# Shaping a nanobody against a YafQ toxin

A phenylalanine juts from a helix on the target, a YafQ family toxin from a Helicobacter type II toxin-antitoxin system. Around it lie a tyrosine on a nearby strand, several leucines and a scattering of charged side chains. Our binder is a 115-residue nanobody, numbered sequentially along its chain.

Target: MRELEYKKSFFKDAQVLAKNGFDLTILNPLLDKLRSGEALESKYKDHQLQGKLKDYREFHLKGDILVLYKITDTMLTLCAIDNHNNLFKRFSK

Starting nanobody: QVQLQESGGGLVQPGGSLRLSCAASGSTDRLYLAGWYRQPPGKQREWVATISDEGSTYYADSVKGRFAISRDNAKNTVYLQMNDLKPEDTAVYYCNAMLRYGFSWGQGTQVTVSS

The two are predicted to dock like this:
Amino acid sequence: MRELEYKKSFFKDAQVLAKNGFDLTILNPLLDKLRSGEALESKYKDHQLQGKLKDYREFHLKGDILVLYKITDTMLTLCAIDNHNNLFKRFSK
Amino acid sequence: QVQLQESGGGLVQPGGSLRLSCAASGSTDRLYLAGWYRQPPGKQREWVATISDEGSTYYADSVKGRFAISRDNAKNTVYLQMNDLKPEDTAVYYCNAMLRYGFSWGQGTQVTVSS
Repeated sequence: MRELEYKKSFFKDAQVLAKNGFDLTILNPLLDKLRSGEALESKYKDHQLQGKLKDYREFHLKGDILVLYKITDTMLTLCAIDNHNNLFKRFSK
Repeated sequence: QVQLQESGGGLVQPGGSLRLSCAASGSTDRLYLAGWYRQPPGKQREWVATISDEGSTYYADSVKGRFAISRDNAKNTVYLQMNDLKPEDTAVYYCNAMLRYGFSWGQGTQVTVSS
């Protein structure tokens, strides 16, 4: 069972979404699966990123909101949660 | 399954004060990022205040200067001190927190400000 870590950037993103009424508890079953080594359902389009971002994975949570994360045998690290355009701007450089 | 439990709600006159508490029911390490939200009658849930893991506080403009969020890590509890209460503060107040293994909402506590 992997440990769960939150990056500071994820804390900031989560606060913004929560202030706008986004229900972050919908993450719970997905985090449980990722911590236990289970695959997410195909609708979440969980996949590894390419190129400079190859150490990252992402999945589609709801609407245009994506979760950016890293995963090892022992650790699940949440890095960001934001819409596609913002994540692209923040991490493509 | 860990649940957050709010307490301290009630009926109060305009200008009065209440202190809300939010504590985890069951086993948990701590509340990482905690906040208070409220749902006025017939309206959407709105953000009120947030306290970070390191203790930084943030407030909605409508409550700034009147409400204070704080935490007691030894008790794993977050508080909302509400002063100078107004009728528009009437709502169900919910706490929300990032926990070690997920996110949780409390069940809510009613605050009614009426003369």

All structures and outcomes here are computed, so each verdict comes from a prediction and none from an assay. Every trial mutates the running best and is compared with it.

## Trial 1: T50I, Y101F and F103K

Under this triple variant, interaction with the target is predicted to be disfavoured. In the starting design, the nanobody's CDR2 residue Thr50 rests against target Gln15, and CDR3 residue Tyr101 against Arg35. Phe103, also in CDR3, nestles among the target's Phe10, Leu24, Thr25 and Leu27, with a backbone hydrogen bond to Asn28.

The variant cannot be placed reliably. A charged lysine in that greasy pocket is a plausible culprit, though the three mutations are not separated.

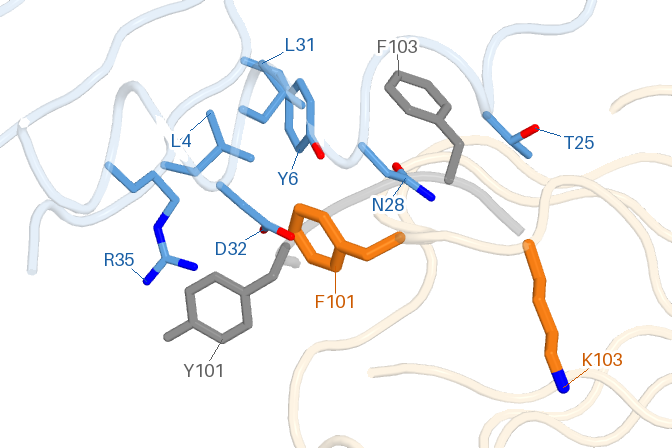
F103K and Y101F, laid onto the earlier design's pose near target Tyr6, Asn28 and Arg35, with old side chains gray, new ones orange and target residues blue. Throughout, dashed lines are the polar contacts of just the one model drawn; the text follows the consensus of the predictions, so the two can differ.

## Trial 2: Y58R

With Y58R in place, predicted binding stays about level. Tyr58 in CDR2 only grazes target Gln15, and arginine merely brushes Gln15, Val16 and Lys19. Elsewhere, the nanobody's Tyr37 and Gly102 gain hydrogen bonds, while its Leu33 shifts from target Phe11 to Ala14. Neither side chain at 58 seems to find a real partner, and the starting design remains the running best.

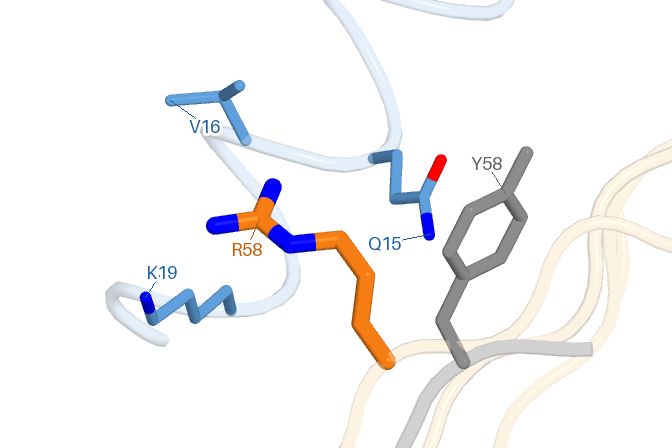
Y58R beside target Gln15, Val16 and Lys19.

## Trial 3: Y58D

Following Y58D, the complex shows improved predicted binding. Where tyrosine made glancing contact, aspartate forms a salt bridge with target Lys19. Nanobody Gly102 also gains a backbone hydrogen bond to Tyr6, but that appeared with arginine too, so the complementary charge is the likelier explanation. Y58D is carried forward.

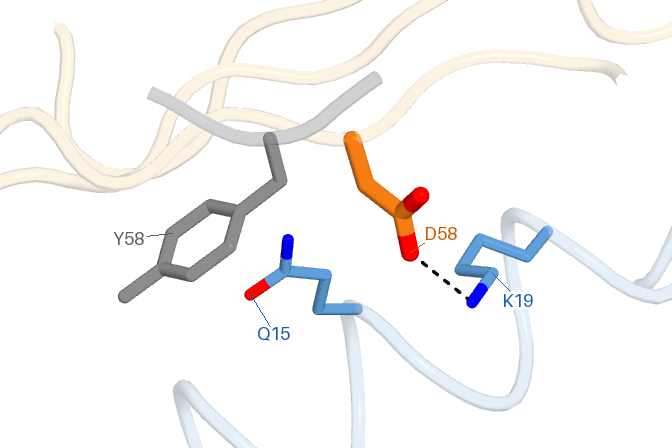
Y58D with target Gln15 and Lys19.

## Trial 4: Y32H, S52A and Y101I

The computed call on these three mutations is strongly unfavourable. In the running best, CDR1's Tyr32 leans on target Tyr6 and Phe11, and CDR2's Ser52 touches Phe11. Tyr101 lies against Arg35 and hydrogen-bonds to Glu3, a bond an isoleucine side chain cannot make. With no trustworthy pose for the variant, the loss cannot be traced to any one change.

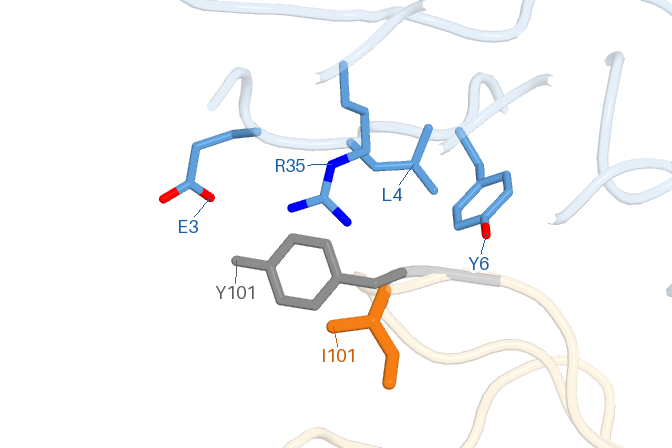
Y101I near target Glu3, Leu4, Tyr6 and Arg35.

## Trial 5: D53P, M98A and Y101R

Under this variant, interaction is predicted to be strongly favoured. Asp53 in CDR2 had no steady contact, whereas proline sets its nonpolar ring against target Phe11. In CDR3, shrinking Met98 to alanine keeps contact with Tyr6 and Phe11 but gives up Phe10. Arg101 loses tyrosine's hydrogen bond to Glu3 and sits near target Arg35, an awkward meeting of like charges.

Better packing around Phe11 may outweigh that repulsion, but this trial cannot divide the credit. All three mutations join the running best.

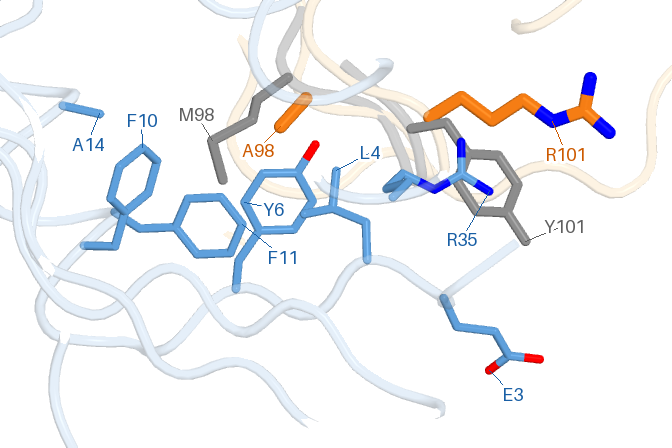
Y101R and M98A among target Glu3, Tyr6, Phe10, Phe11 and Arg35.

## Trial 6: Y32F

With Y32F in place, modelled binding holds roughly steady. Phenylalanine meets target Tyr6 and Phe11 just as tyrosine did, which suggests the hydroxyl contributes little. The running best keeps Tyr32.

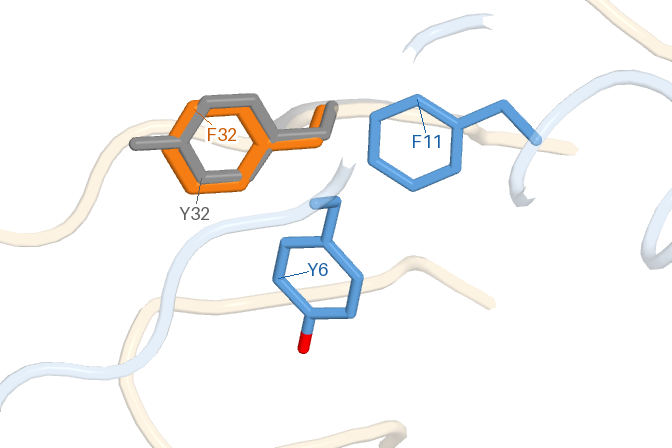
Y32F beside target Tyr6 and Phe11.

## Trial 7: N96Y

Following N96Y, the complex shows impaired predicted binding. Asn96, at the base of CDR3, only skims target Thr25. The larger tyrosine reaches Ala18, and the nanobody's framework Tyr37 gains a hydrogen bond to that residue's backbone. These added contacts do not explain the decline, and the mutation is dropped.

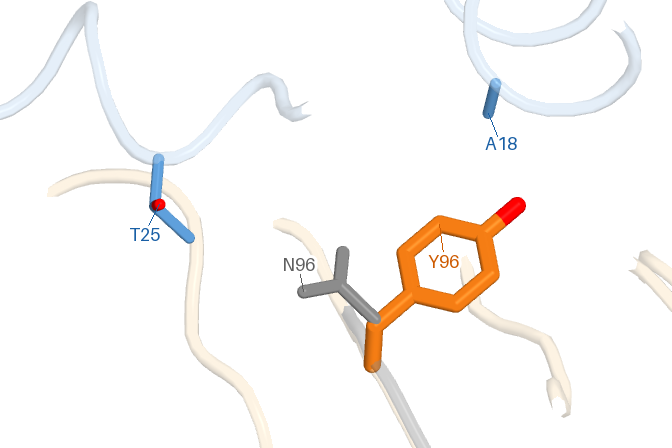
N96Y with target Ala18 and Thr25.

## Trial 8: D58S and F103R

The prediction for this pair is strongly unfavourable. Serine removes the charge that paired with target Lys19, while arginine brings a charge to the position facing Phe10, Leu24 and Leu27. Either could be costly, and the variant yields no dependable pose to inspect.

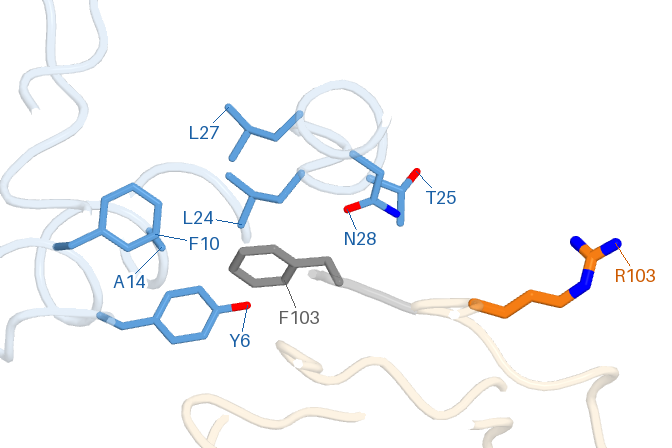
F103R laid onto the earlier design's pose, near target Phe10, Leu24, Thr25 and Leu27.

## Trial 9: A98M

Under A98M, interaction is predicted to be strongly disfavoured. Methionine regains contact with target Phe10, in addition to Tyr6 and Phe11. However, nanobody Leu33 loses Phe11, and Gly102 loses its backbone hydrogen bond to Tyr6.

This reversal isolates one of the mutations from trial 5 and shows that alanine matters to the prediction in this design. The longer side chain probably keeps its neighbours from settling against the target. Ala98 stays.

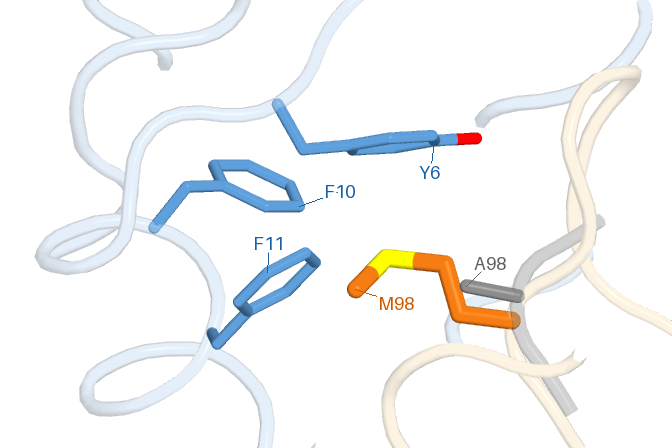
A98M against target Tyr6, Phe10 and Phe11.

## Trial 10: L33F, L99Q and G102L

With these three in place, predicted binding falls sharply. In CDR1, Leu33 touches target Phe11, Ala14 and Gln15, and phenylalanine loses Ala14. Gln99 preserves the backbone hydrogen bond that Leu99 made to Tyr6.

Leu102 contacts Tyr6, Phe10, Leu27 and Leu31, but its backbone now bonds to Asn28 instead of Tyr6. Nanobody Ala98 also leaves Phe11. The added bulk may displace CDR3, though no single mutation can be blamed.

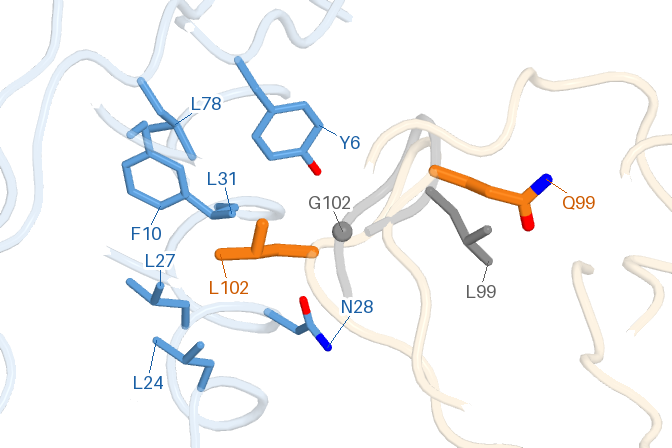
G102L and L99Q near target Tyr6, Phe10, Leu27, Asn28 and Leu31.

## Trial 11: F103L and S104Y

Following this pair, the complex shows greatly impaired predicted binding. Leu103 keeps target Thr25, Leu27 and the backbone bond to Asn28, but no longer reaches Phe10 or Leu24. Tyr104 makes only glancing contact with Thr25 and Asn28, little more than serine did with Thr25. An underfilled pocket is a reasonable reading, although the tyrosine may share responsibility.

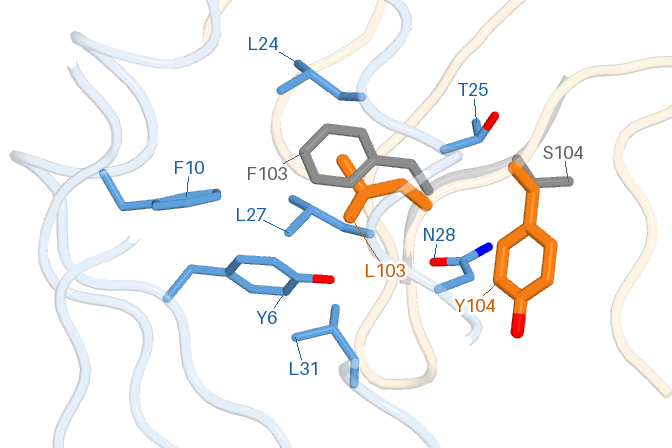
F103L and S104Y near target Phe10, Leu24, Thr25, Leu27 and Asn28.

## Trial 12: L31I and Y32G

The computed call on these CDR1 mutations is favourable. Neither leucine nor isoleucine at 31 has a steady target contact. Glycine at 32 gives up the ring that lay against Tyr6 and Phe11, and only just reaches Phe11.

Elsewhere, nanobody Trp47 gains contact with target Ala18 and Ser56 gains a backbone hydrogen bond to Gln15, while Trp105 loses its bond to Asp23. Removing bulk may let the nanobody reseat along the helix. Both mutations are carried forward, with their separate effects unknown.

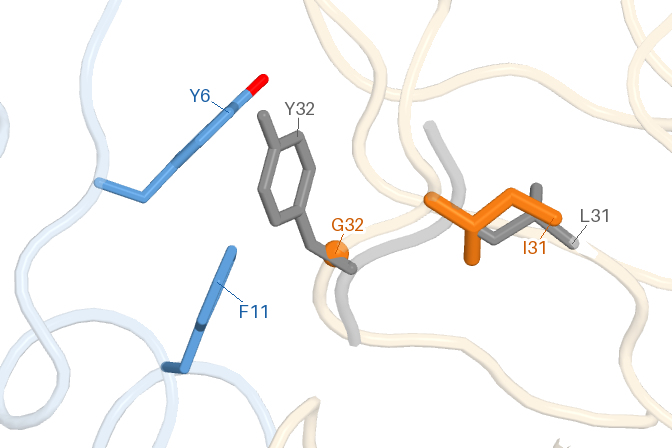
Y32G and L31I near target Tyr6 and Phe11.

## Trial 13: L33I and G102A

Under this variant, interaction is predicted to be strongly disfavoured. Ile33 touches the same target residues as leucine: Phe11, Ala14 and Gln15. Ala102 loses glycine's backbone hydrogen bond to Tyr6 and only brushes Leu4, Tyr6 and Asn28. Nanobody Phe103 picks up Leu31, but Glu54 leaves Lys8 and Ala98 leaves Phe11.

As in trial 10, replacing Gly102 accompanies loss of the Tyr6 bond, suggesting that the loop needs glycine's small size or flexibility. Both trials also change position 33, so this remains an inference.

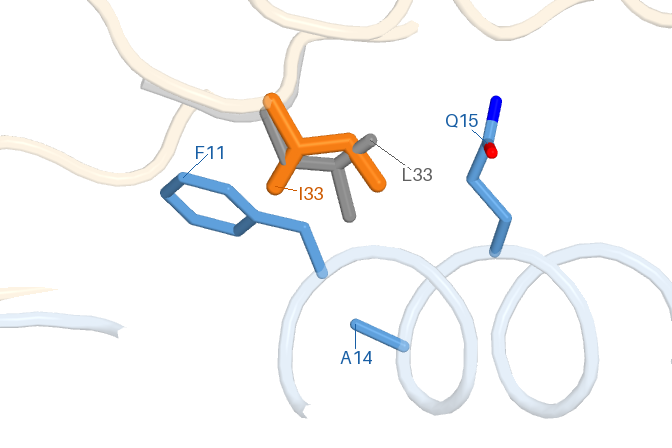
L33I against target Phe11, Ala14 and Gln15.

## Trial 14: F103Y

With F103Y in place, predicted binding drops steeply. Tyrosine retains target Phe10, Leu24, Thr25 and the backbone bond to Asn28, but loses Leu27, and nanobody Trp47 slips off Ala18. The only chemical difference is a hydroxyl, which this nonpolar pocket probably has trouble accommodating. Phe103 stays.

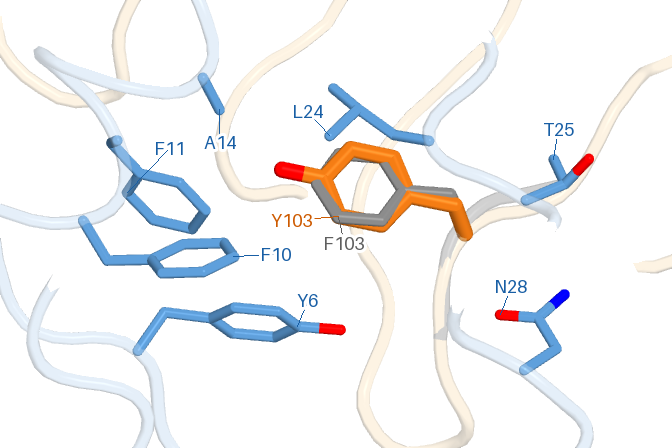
F103Y among target Phe10, Leu24, Thr25 and Asn28.

## Trial 15: P53Q, G102H and F103K

Following these mutations, the complex shows severely impaired predicted binding. They replace the proline against target Phe11, the glycine bonded to Tyr6 and the phenylalanine in the pocket, each with a polar or charged residue. No reliable pose emerges, so their individual costs are unknown.

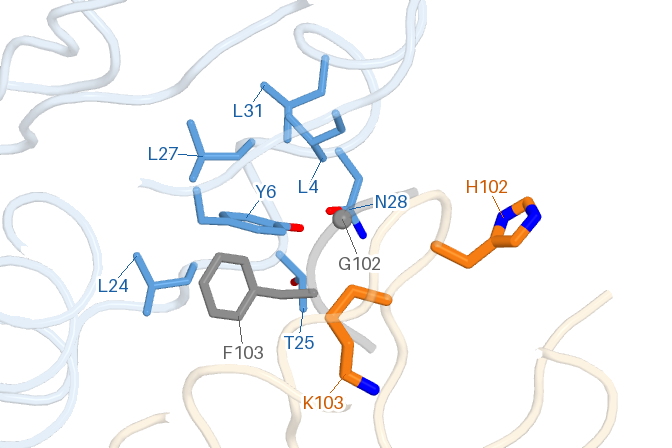
F103K and G102H laid onto the earlier design's pose, near target Tyr6, Leu24, Leu27 and Asn28.

## Trial 16: A98M

Evaluated now alongside Ile31 and Gly32, A98M receives a strongly unfavourable computed call. Methionine again adds target Phe10 to alanine's contacts, and Gly102 again loses its bond to Tyr6. This time nanobody Glu54 also loses Lys8. The room opened in CDR1 apparently does not relieve the crowding.

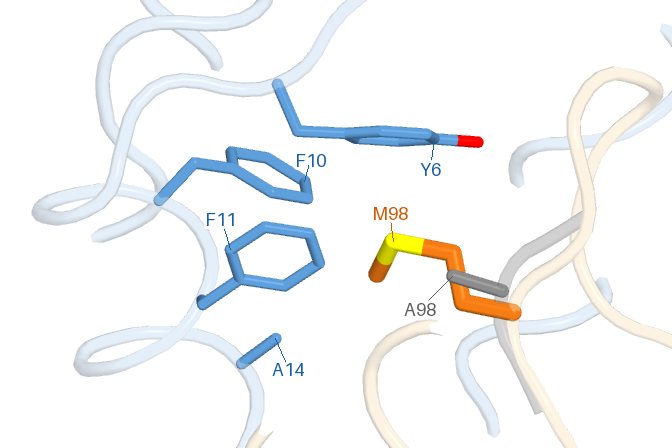
A98M near target Tyr6, Phe10, Phe11 and Ala14.

## The resulting design

The overall best is the design from trial 12, carrying L31I, Y32G, D53P, Y58D, M98A and Y101R. Its interface is modelled with confidence, and its predicted binding is far better than that of the starting nanobody.

Final nanobody: QVQLQESGGGLVQPGGSLRLSCAASGSTDRIGLAGWYRQPPGKQREWVATISPEGSTDYADSVKGRFAISRDNAKNTVYLQMNDLKPEDTAVYYCNAALRRGFSWGQGTQVTVSS

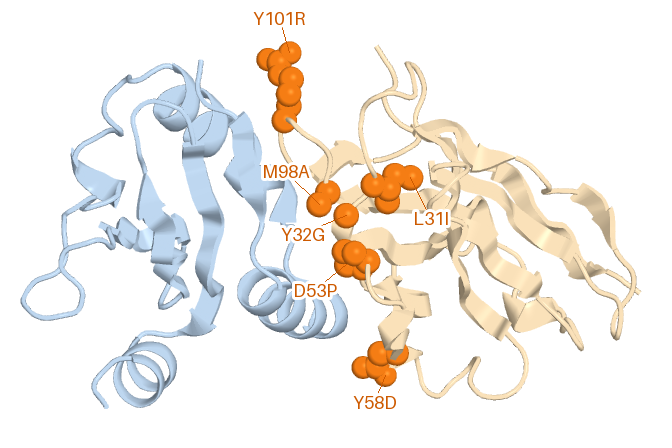
The final complex, with the target pale blue, the nanobody pale orange and side chains that differ from the start as orange spheres.

## What this target wants from a binder

The predictions favour phenylalanine at nanobody position 103, filling the pocket formed by target Phe10, Leu24, Thr25 and Leu27. Tyrosine alone is enough to spoil the result, and every combination containing leucine, lysine or arginine there also fares worse.

Around target Phe11 and Tyr6, they favour compact residues. Alanine clearly beats methionine at nanobody position 98. Leu33, Pro53 and Gly32 complete the preferred arrangement, though their support comes from combined mutations. The backbones of Leu99 and Gly102 hydrogen-bond to Tyr6, and the better designs keep 102 as glycine.

Farther along the helix, they favour aspartate at nanobody position 58 to pair with target Lys19, with Trp47, Thr50 and Ser56 holding the stretch from Gln15 to Lys19. Arg101 is tolerated near target Arg35, but is never shown to help on its own.

Above all, the predictions argue against polar groups at 103 and against adding bulk at 96, 98 or, less certainly, 102. On this surface, a side chain that touches more of the target often leaves the modelled complex worse off.